Student: The target is 2-amino-4-hydroxy-6-hydroxymethyldihydropteridine pyrophosphokinase from Bacteroidales: MDTIEIYLGLGTNEGDRQANIDHALAALTQAGIRILTVSDIIETAPWGFEAPQNFLNCALRGQVNADVTPTALLDICKTIERDLGRKENIEFDAEGKRVYHSRPIDIDILIYGQERIDTERLTIPHKQMAERDFVMIPLRQIISEEIKSAFPELFRK

The starting nanobody, numbered sequentially along its chain, is: QVQLQESGGGLVQAGGSLRLSCAASGSYTPFQFMDWDRQAPGKQRELVATITKSGYAIYADSVKGRFTISRDNAKNTVYLQMNSLKPEDTAVYYCNAKLLNENGQLQFYWGQGTQVTVSS

Structure prediction before any mutation:
């Protein structure tokens, strides 16, 4: 059975953030992703915007069967985000202004084997990831040498 | 070393119920997930249910509404309540525990399995 090494980014800033990550890991496993390694969780304070809590971010390394295409993996990630409570909540503050809420969990495909994809729906490696510490710090903890060598532009040092 | 011991299997008539238990012993890093899997003769092993450290549960479609997974963190034990059993539920049921070690690697531990046989 051929397998493809993948890397996903997880982010959350709402509710019980650790529970959101745990639920995402379990849902990914149920959907057929074999999780091999999970990075440390990093926490960043919100800056310049209204957020109820700090962000938690981590990355994971895993495997899928080769017949799980990049688009199929995207559909899996979107389904899990929706099932874990992605919804638009419309509330009003004391001044009557509309308030928008962030979703409990974001699951981003960072890397899918050694493939490079740039379509309207899907960019792999993930767009702008090399410039984002909340992606790169956790990812550097878990990246395999094989994949790191395939994407030197992401890991210039 | 983590060891898992399943119990509660046996022979039951269709429509009946069984409760499986899986007790973990050994080194006690808290488990990230605990699963029940099953394997029928000549079939591939399939995931039946998963429960997270916080108690969130996920089920395979084939058992939704009939099976309930739960855990007792103090006893490091996971349970599978199986109701409305059908002959196609006949399988060896395996407990599986997944732990993150200090290096973030997800380690897998399996029990020996317990036979569940559902007669018509």
């Amino acid at each position: 059975m051929d397998t493809i090494e993948i890397y996903l980014g997880l982010g959350t800033n709402e509710g019980d953030r650790q529970a959101n990550i745990d639920h995402a890991l379990a849902a990914l496993t149920q959907a057929g992703i074999r999780i091999l390694t999970v990075s440390d969780i990093i926490e960043t304070a919100p800056w310049g915007f209204e957020a109820p809590q700090n962000f938690l971010n981590c990355a994971l390394r895993g495997q899928v069967n080769a017949d799980v295409t990049p688009t199929a993996l995207l559909d899996i990630c979107k389904t899990i985000e929706r099932d874990l409570g992605r919804k638009e909540n419309i509330e009003f503050d004391a001044e009557g202004k509309r308030v928008y809420h962030s979703r409990p969990i974001d699951i981003d495909i960072l890397i899918y084997g050694q493939e490079r994809i740039d379509t309207e729906r899907l960019t792999i490696p993930h767009k702008q990831m090399a410039e984002r510490d909340f992606v790169m710090i956790p990812l550097r903890q878990i990246i395999s040498e094989e994949i790191k060598s395939a994407f030197p532009e992401l890991f210039r040092k | 070393q983590v060891q898992l011991q399943e119990s509660g299997g046996g022979l039951v008539q269709a429509g009946g119920s069984l409760r499986l238990s899986c007790a973990a012993s050994g080194s006690y890093t808290p488990f990230q997930f605990m699963d029940w899997d099953r394997q029928a003769p000549g079939k591939q092993r399939e995931l039946v249910a998963t429960i997270t450290k916080s108690g969130y549960a996920i089920y395979a479609d084939s058992v939704k509404g009939r099976f309930t997974i739960s855990r007792d963190n103090a006893k490091n034990t996971v349970y599978l309540q199986m109701n409305s059993l059908k002959p196609e539920d006949t399988a060896v049921y395996y407990c599986n525990a997944k732990l993150l070690n200090e290096n973030g690697q997800l380690q897998f531990y399996w029990g020996q399995g317990t036979q569940v046989t559902v007669s018509s």

Tutor: All the structures and binding changes here come from computational prediction, not measurement.

Student: In the binder's CDR2, Tyr59 makes a backbone hydrogen bond to target Gln30, and in CDR3, Gly104 pairs backbone to backbone with target Val38. If we make Y59T/G104R, do we lose predicted affinity?

Tutor: No, we gain it, and this becomes the parent sequence. Arg104 keeps the backbone bond and adds a salt bridge to target Asp40, a hydrogen bond to Gln141 and packing against Ser39 and Gln141. Thr59 only grazes Gln30, so arginine is the likelier contributor, though the replacements come together.

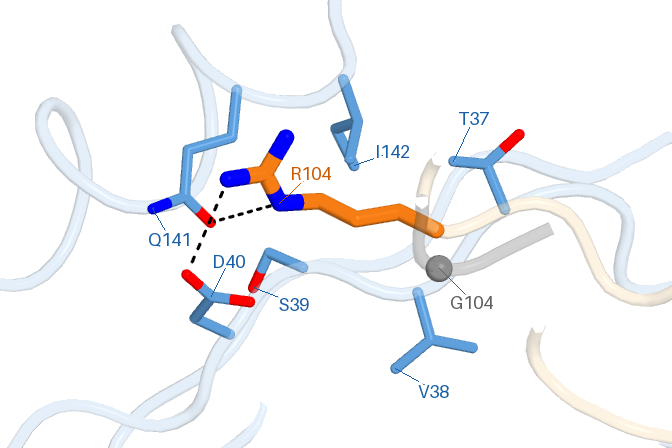
G104R near target Val38, Asp40 and Gln141, with the old side chain gray, the new one orange and target residues blue. Only one of the repeated predictions is pictured each time, with dashes for its possible hydrogen bonds; only those that persist from model to model count as bonds in the text.

Student: Binder Ile58 rests on target Ala26, Ala27 and Gln30, beside Thr59. In CDR3, Leu106 lies against target Ile35 and bonds to Leu36's backbone. Does I58L/T59Y/L106F weaken the modelled interaction?

Tutor: Yes, greatly, so the parent stays. Positions 58 and 59 keep their contacts and Phe106 also reaches target Val38, but binder Thr50 loses its hold on Ala26 and Gln30. The ring may nudge the binder out of place, though this trial can't single it out.

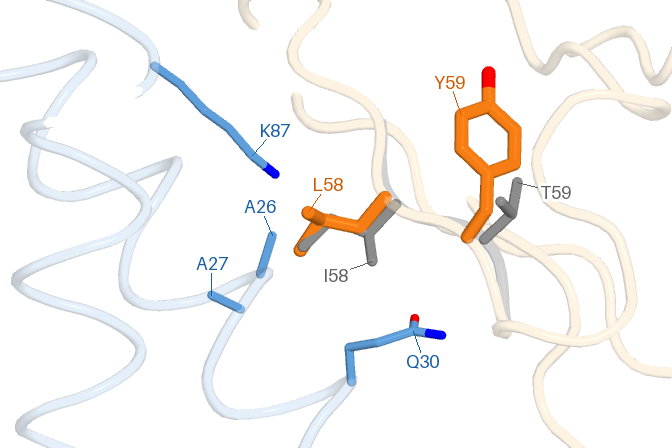
I58L and T59Y near target Ala26, Ala27 and Gln30.

Student: Binder Thr59 hardly meets target Gln30. How does predicted binding shift, if at all, with T59W?

Tutor: It shifts downward, and we keep threonine. Tryptophan also just brushes Gln30, while framework Leu47 leaves target Thr29 and small contacts appear elsewhere. These changes don't clearly explain the drop.

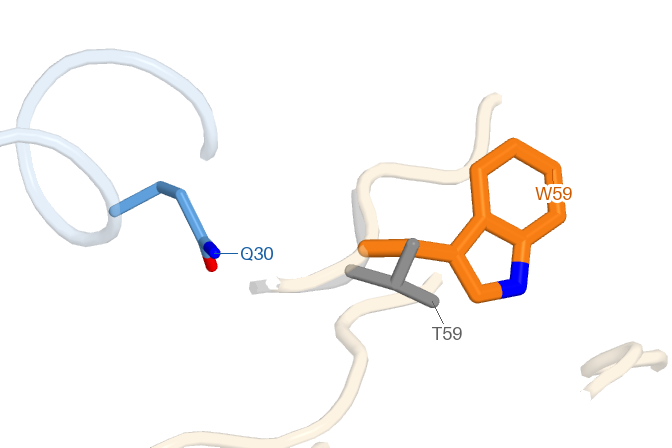
T59W near target Gln30.

Student: Tyr56, in the binder's CDR2, leans on target His23. Is Y56F predicted to make a weaker binder?

Tutor: No, binding is about unchanged, and the parent stands. Phenylalanine meets His23 too, suggesting that the ring matters more than the hydroxyl.

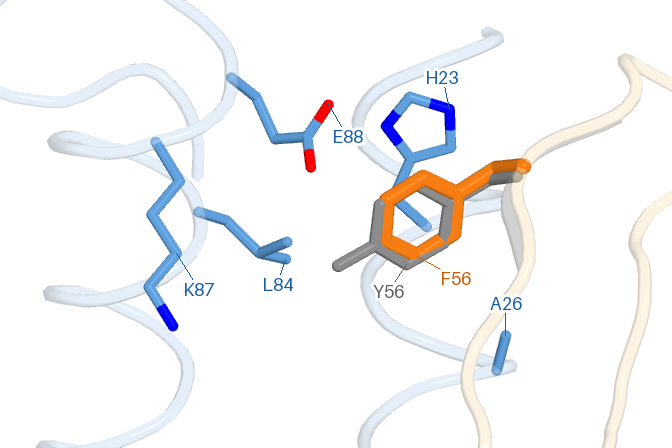
Y56F near target His23 and Leu84.

Student: Binder Lys53, in CDR2, has no lasting contact. In CDR3, Gln105 skims target Leu36 and Thr37, and Phe108 skims Arg34 and Ile35. With K53R/Q105E/F108Y, does computed affinity fall?

Tutor: No, it rises, and all three replacements enter the parent sequence. Arg53 forms a salt bridge with target Asp22. Tyr108 settles against Arg34 and hydrogen-bonds to Ile35's backbone, which phenylalanine's side chain cannot do. Glu105 stays peripheral. Either new polar contact could account for the gain.

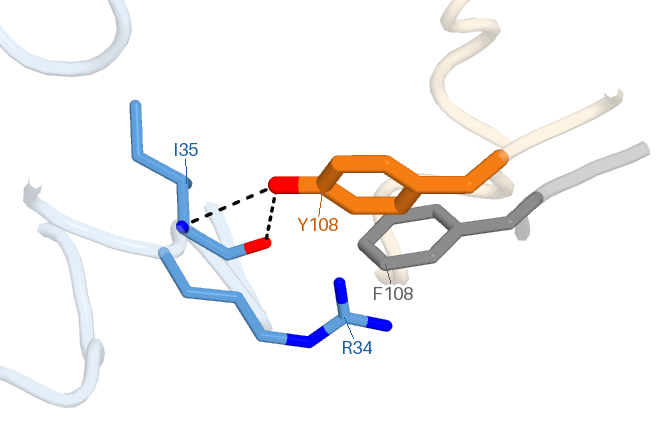
F108Y near target Arg34 and Ile35.

Student: Binder Ile58 covers target Ala26, Ala27 and Gln30. Does I58L alone weaken the predicted interaction?

Tutor: No, it is essentially unaffected, and isoleucine stays. Leucine covers the same residues, so this helical surface seems to accept either shape.

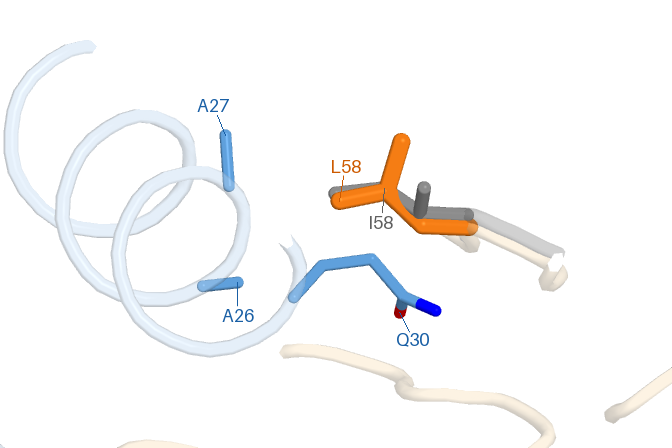
I58L near target Ala26, Ala27 and Gln30.

Student: Binder Arg104 engages target Val38, Ser39, Asp40 and Gln141. Which way, if any, does modelled binding move with R104E?

Tutor: Sharply downward, so we keep arginine. The binder can no longer be placed reliably, leaving no new contacts to read. Presumably glutamate both forfeits the salt bridge and repels Asp40.

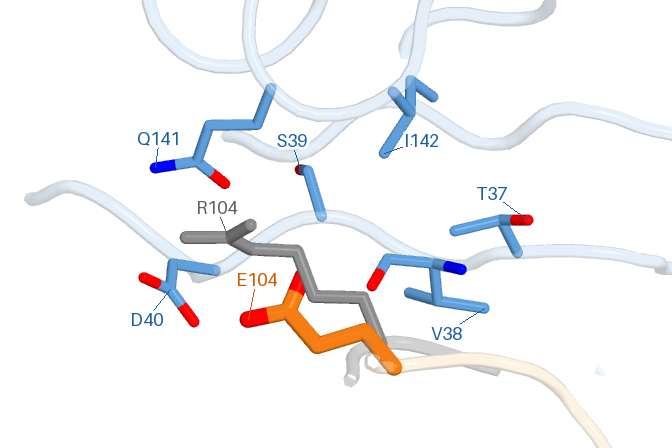
R104E near target Val38, Asp40 and Gln141.

Student: Binder Leu106 touches target Ile35 and Leu36, while Tyr108 touches Arg34 and Ile35. Should we expect L106Y/Y108W to make a weaker binder?

Tutor: Yes, a far weaker one in the prediction, and the parent is retained. Again no dependable bound arrangement emerges. Two larger side chains may crowd this target strand, and tryptophan lacks Tyr108's hydroxyl, but their effects can't be separated.

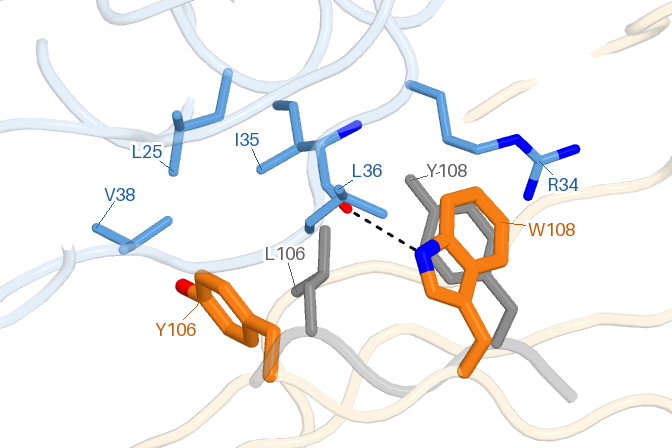
L106Y and Y108W near target Arg34, Ile35 and Leu36.

Student: Phe33, in the binder's CDR1, sits on target Leu25, Ala26 and Thr29. If we make F33L, do we lose predicted affinity?

Tutor: No, we gain it, and Leu33 joins the parent sequence. It keeps Leu25 and Ala26 but gives up Thr29, and binder Ser54 loses its hydrogen bond to target His23. Lost contacts don't explain a gain; perhaps leucine simply fits the helix more comfortably.

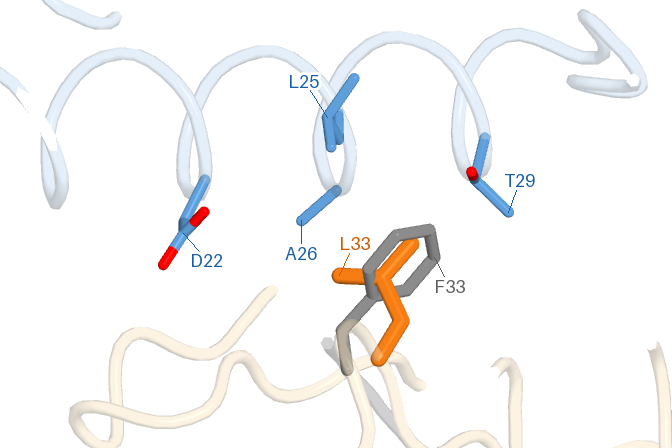
F33L near target Leu25, Ala26 and Thr29.

Student: Binder Leu33 contacts target Leu25 and Ala26, and Tyr56 now contacts His23 and Leu84. Does L33V/Y56F loosen the modelled interaction?

Tutor: Yes, severely, so neither is kept. Phe56 holds both partners, but Val33 reaches only Ala26. Since Y56F was neutral in an earlier parent, valine is the likely cause, apparently too short to reach Leu25.

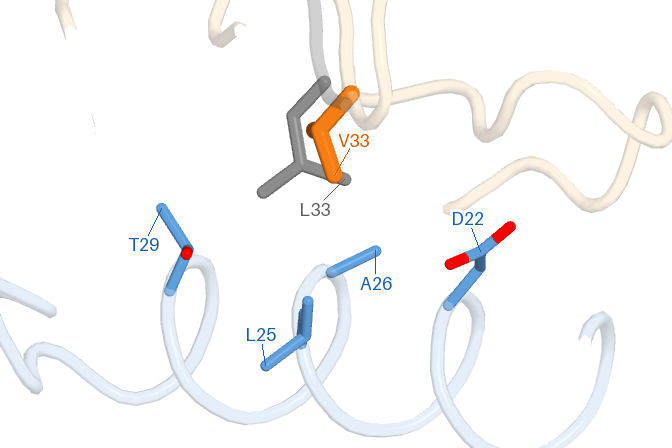
L33V near target Leu25 and Ala26.

Student: Binder Tyr28 in CDR1 and Gly55 in CDR2 have no persistent target partners, while Ile58 spans Ala26, Ala27 and Gln30. How does predicted binding shift with Y28I/G55D/I58V?

Tutor: It hardly shifts, and the parent remains. Ile28 and Asp55 stay out of contact, and Val58 gives up Ala27. Target Gln30 loses a hydrogen bond from binder Thr50 but gains one involving Leu47's backbone, which may compensate.

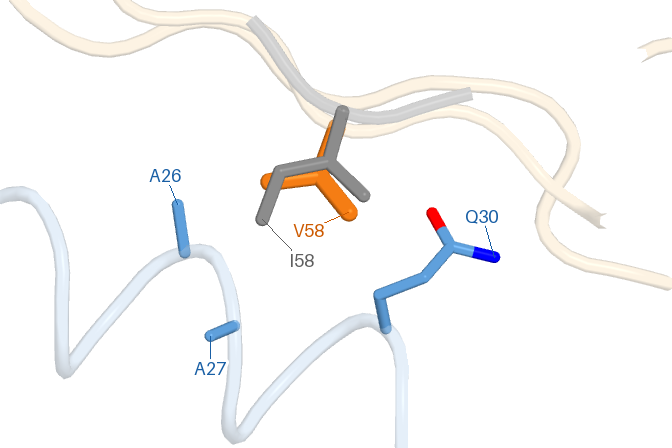
I58V near target Ala26, Ala27 and Gln30.

Student: Binder Thr59 lies at the fringe of target Gln30. Does T59Y alone make a weaker binder in the prediction?

Tutor: No, binding is much the same, so threonine stays. Tyrosine scarcely reaches Gln30 either. That points to G104R for the first trial's gain. With I58L also neutral, it implicates L106F in the second trial's loss, although the parent has changed since.

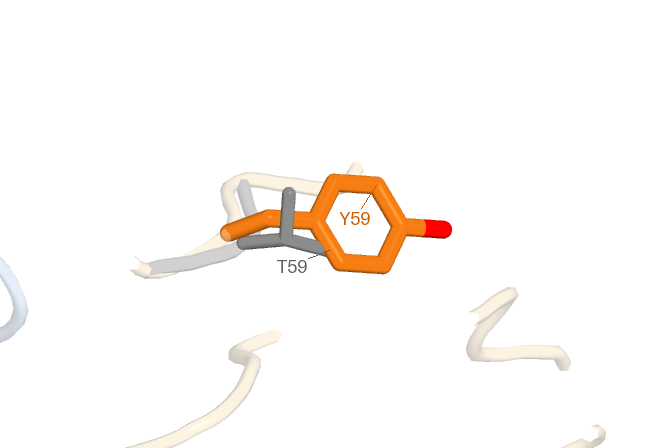
Close-up of T59Y, with no target residue near enough to draw.

Student: Binder Tyr56 lies against target His23 and Leu84, and Ile58 against Ala26, Ala27 and Gln30. Does Y56R/I58V cost predicted affinity?

Tutor: Yes, a great deal, and the parent stands. Arg56 touches and hydrogen-bonds to His23 but abandons Leu84. Val58 drops Ala27, and binder Thr50's bond to Gln30 goes. Those last two losses were tolerated before, so arginine is the main suspect, probably a poor substitute for a ring beside greasy Leu84.

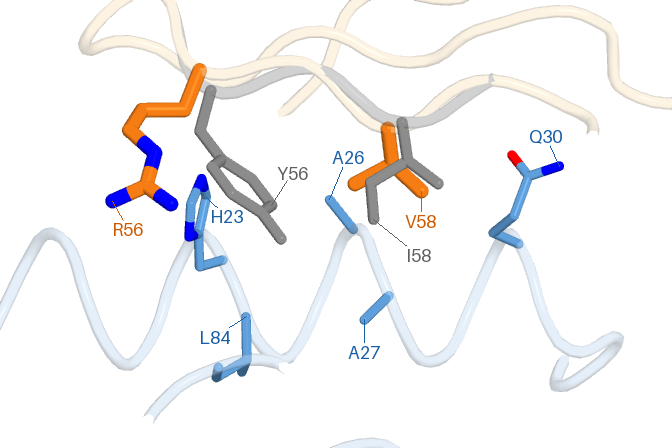
Y56R and I58V near target His23, Ala26, Gln30 and Leu84.

Student: Binder Tyr108 rests on target Arg34 and bonds to Ile35's backbone. Does Y108R weaken the computed interaction?

Tutor: Yes, drastically, so tyrosine stays. Both contacts vanish, and Arg108 puts a positive charge near Arg34, which likely adds repulsion.

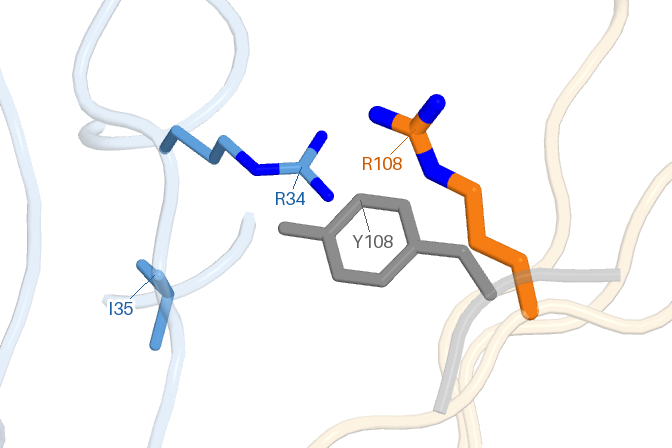
Y108R near target Arg34 and Ile35.

Student: Binder Ile58 still meets target Ala26, Ala27 and Gln30. Does modelled binding shift with I58V by itself?

Tutor: Not appreciably, and the parent is unchanged. Valine loses Ala27, while binder Leu47 gains a backbone hydrogen bond with Gln30. The Ala27 contact seems dispensable, strengthening the case against Arg56.

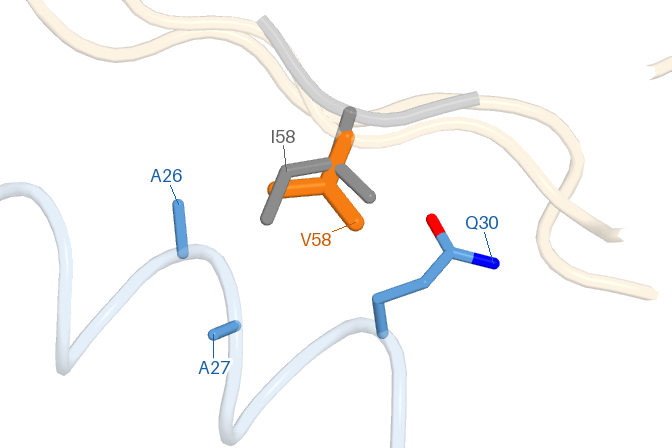
I58V near target Ala26, Ala27 and Gln30.

Student: In the binder's CDR2, Thr52 touches target Asp22 and His23, and Thr59 grazes Gln30. Is T52S/T59Y predicted to give a weaker binder?

Tutor: No, about an equal one, and we keep the parent. Ser52 retains only Asp22, and Tyr59 stays marginal. Neighbors may make up the difference: binder Ser54 bonds to His23, Arg53 presses against Asp22, and Leu47 bonds to Gln30.

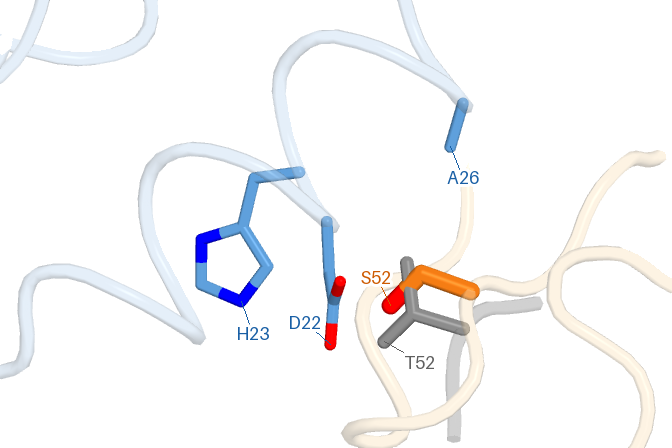
T52S near target Asp22 and His23.

Student: Gln32, in the binder's CDR1, now lacks a stable contact, and Leu100, in CDR3, sits against target Val38. If we make Q32P/L100I, do we lose predicted affinity?

Tutor: Yes, affinity falls, and neither is adopted. Pro32 has no steady partner, Ile100 still meets Val38, and binder Ser54 regains its bond to His23, so the contacts offer no explanation. Proline or isoleucine's branching might strain a loop.

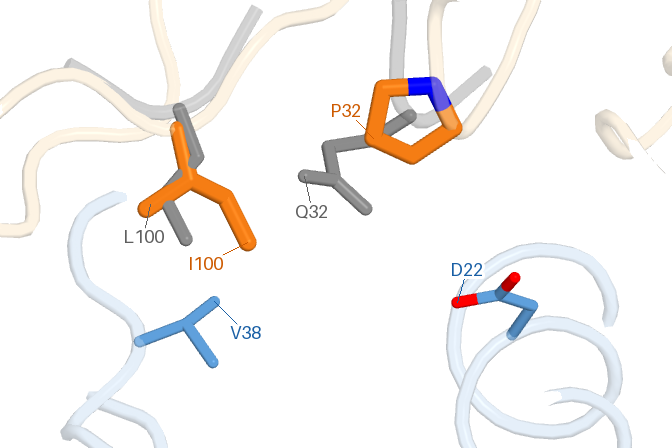
Q32P and L100I near target Asp22 and Val38.

Student: Which design comes out best overall?

Tutor: The one carrying F33L/K53R/Y59T/G104R/Q105E/F108Y, which has a confidently modelled interface and is predicted to bind far better than the start: QVQLQESGGGLVQAGGSLRLSCAASGSYTPFQLMDWDRQAPGKQRELVATITRSGYAITADSVKGRFTISRDNAKNTVYLQMNSLKPEDTAVYYCNAKLLNENRELQYYWGQGTQVTVSS

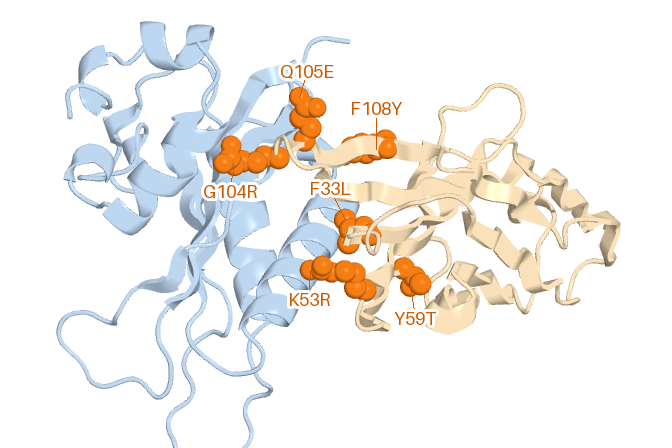
The final complex, with the target pale blue, the binder pale orange and side chains that differ from the start as orange spheres.

Student: What does this target want from a binder?

Tutor: The predictions favor a grip on two surfaces. Along the target strand and loop from Arg34 to Asp40, binder residues 104 and 106 make backbone hydrogen bonds. Arginine suits 104, opposite Asp40 and Gln141, and tyrosine suits 108, against Arg34 and Ile35. Leucine is the best-supported choice at 100 and 106.

On the target helix from Asp22 to Gln30, they favor a medium hydrophobic residue, leucine, at binder position 33, an aromatic ring at 56 for His23 and Leu84, and isoleucine, leucine or valine at 58. Arg53 complements Asp22, though its benefit is never isolated, and Leu47, Thr50 and Thr52 complete the contact.

The predictions argue against like charges, meaning glutamate at 104 or arginine at 108, and against tryptophan at 59. From combined replacements, they also warn against valine at 33, arginine at 56, rings at 106, and the Q32P/L100I pair.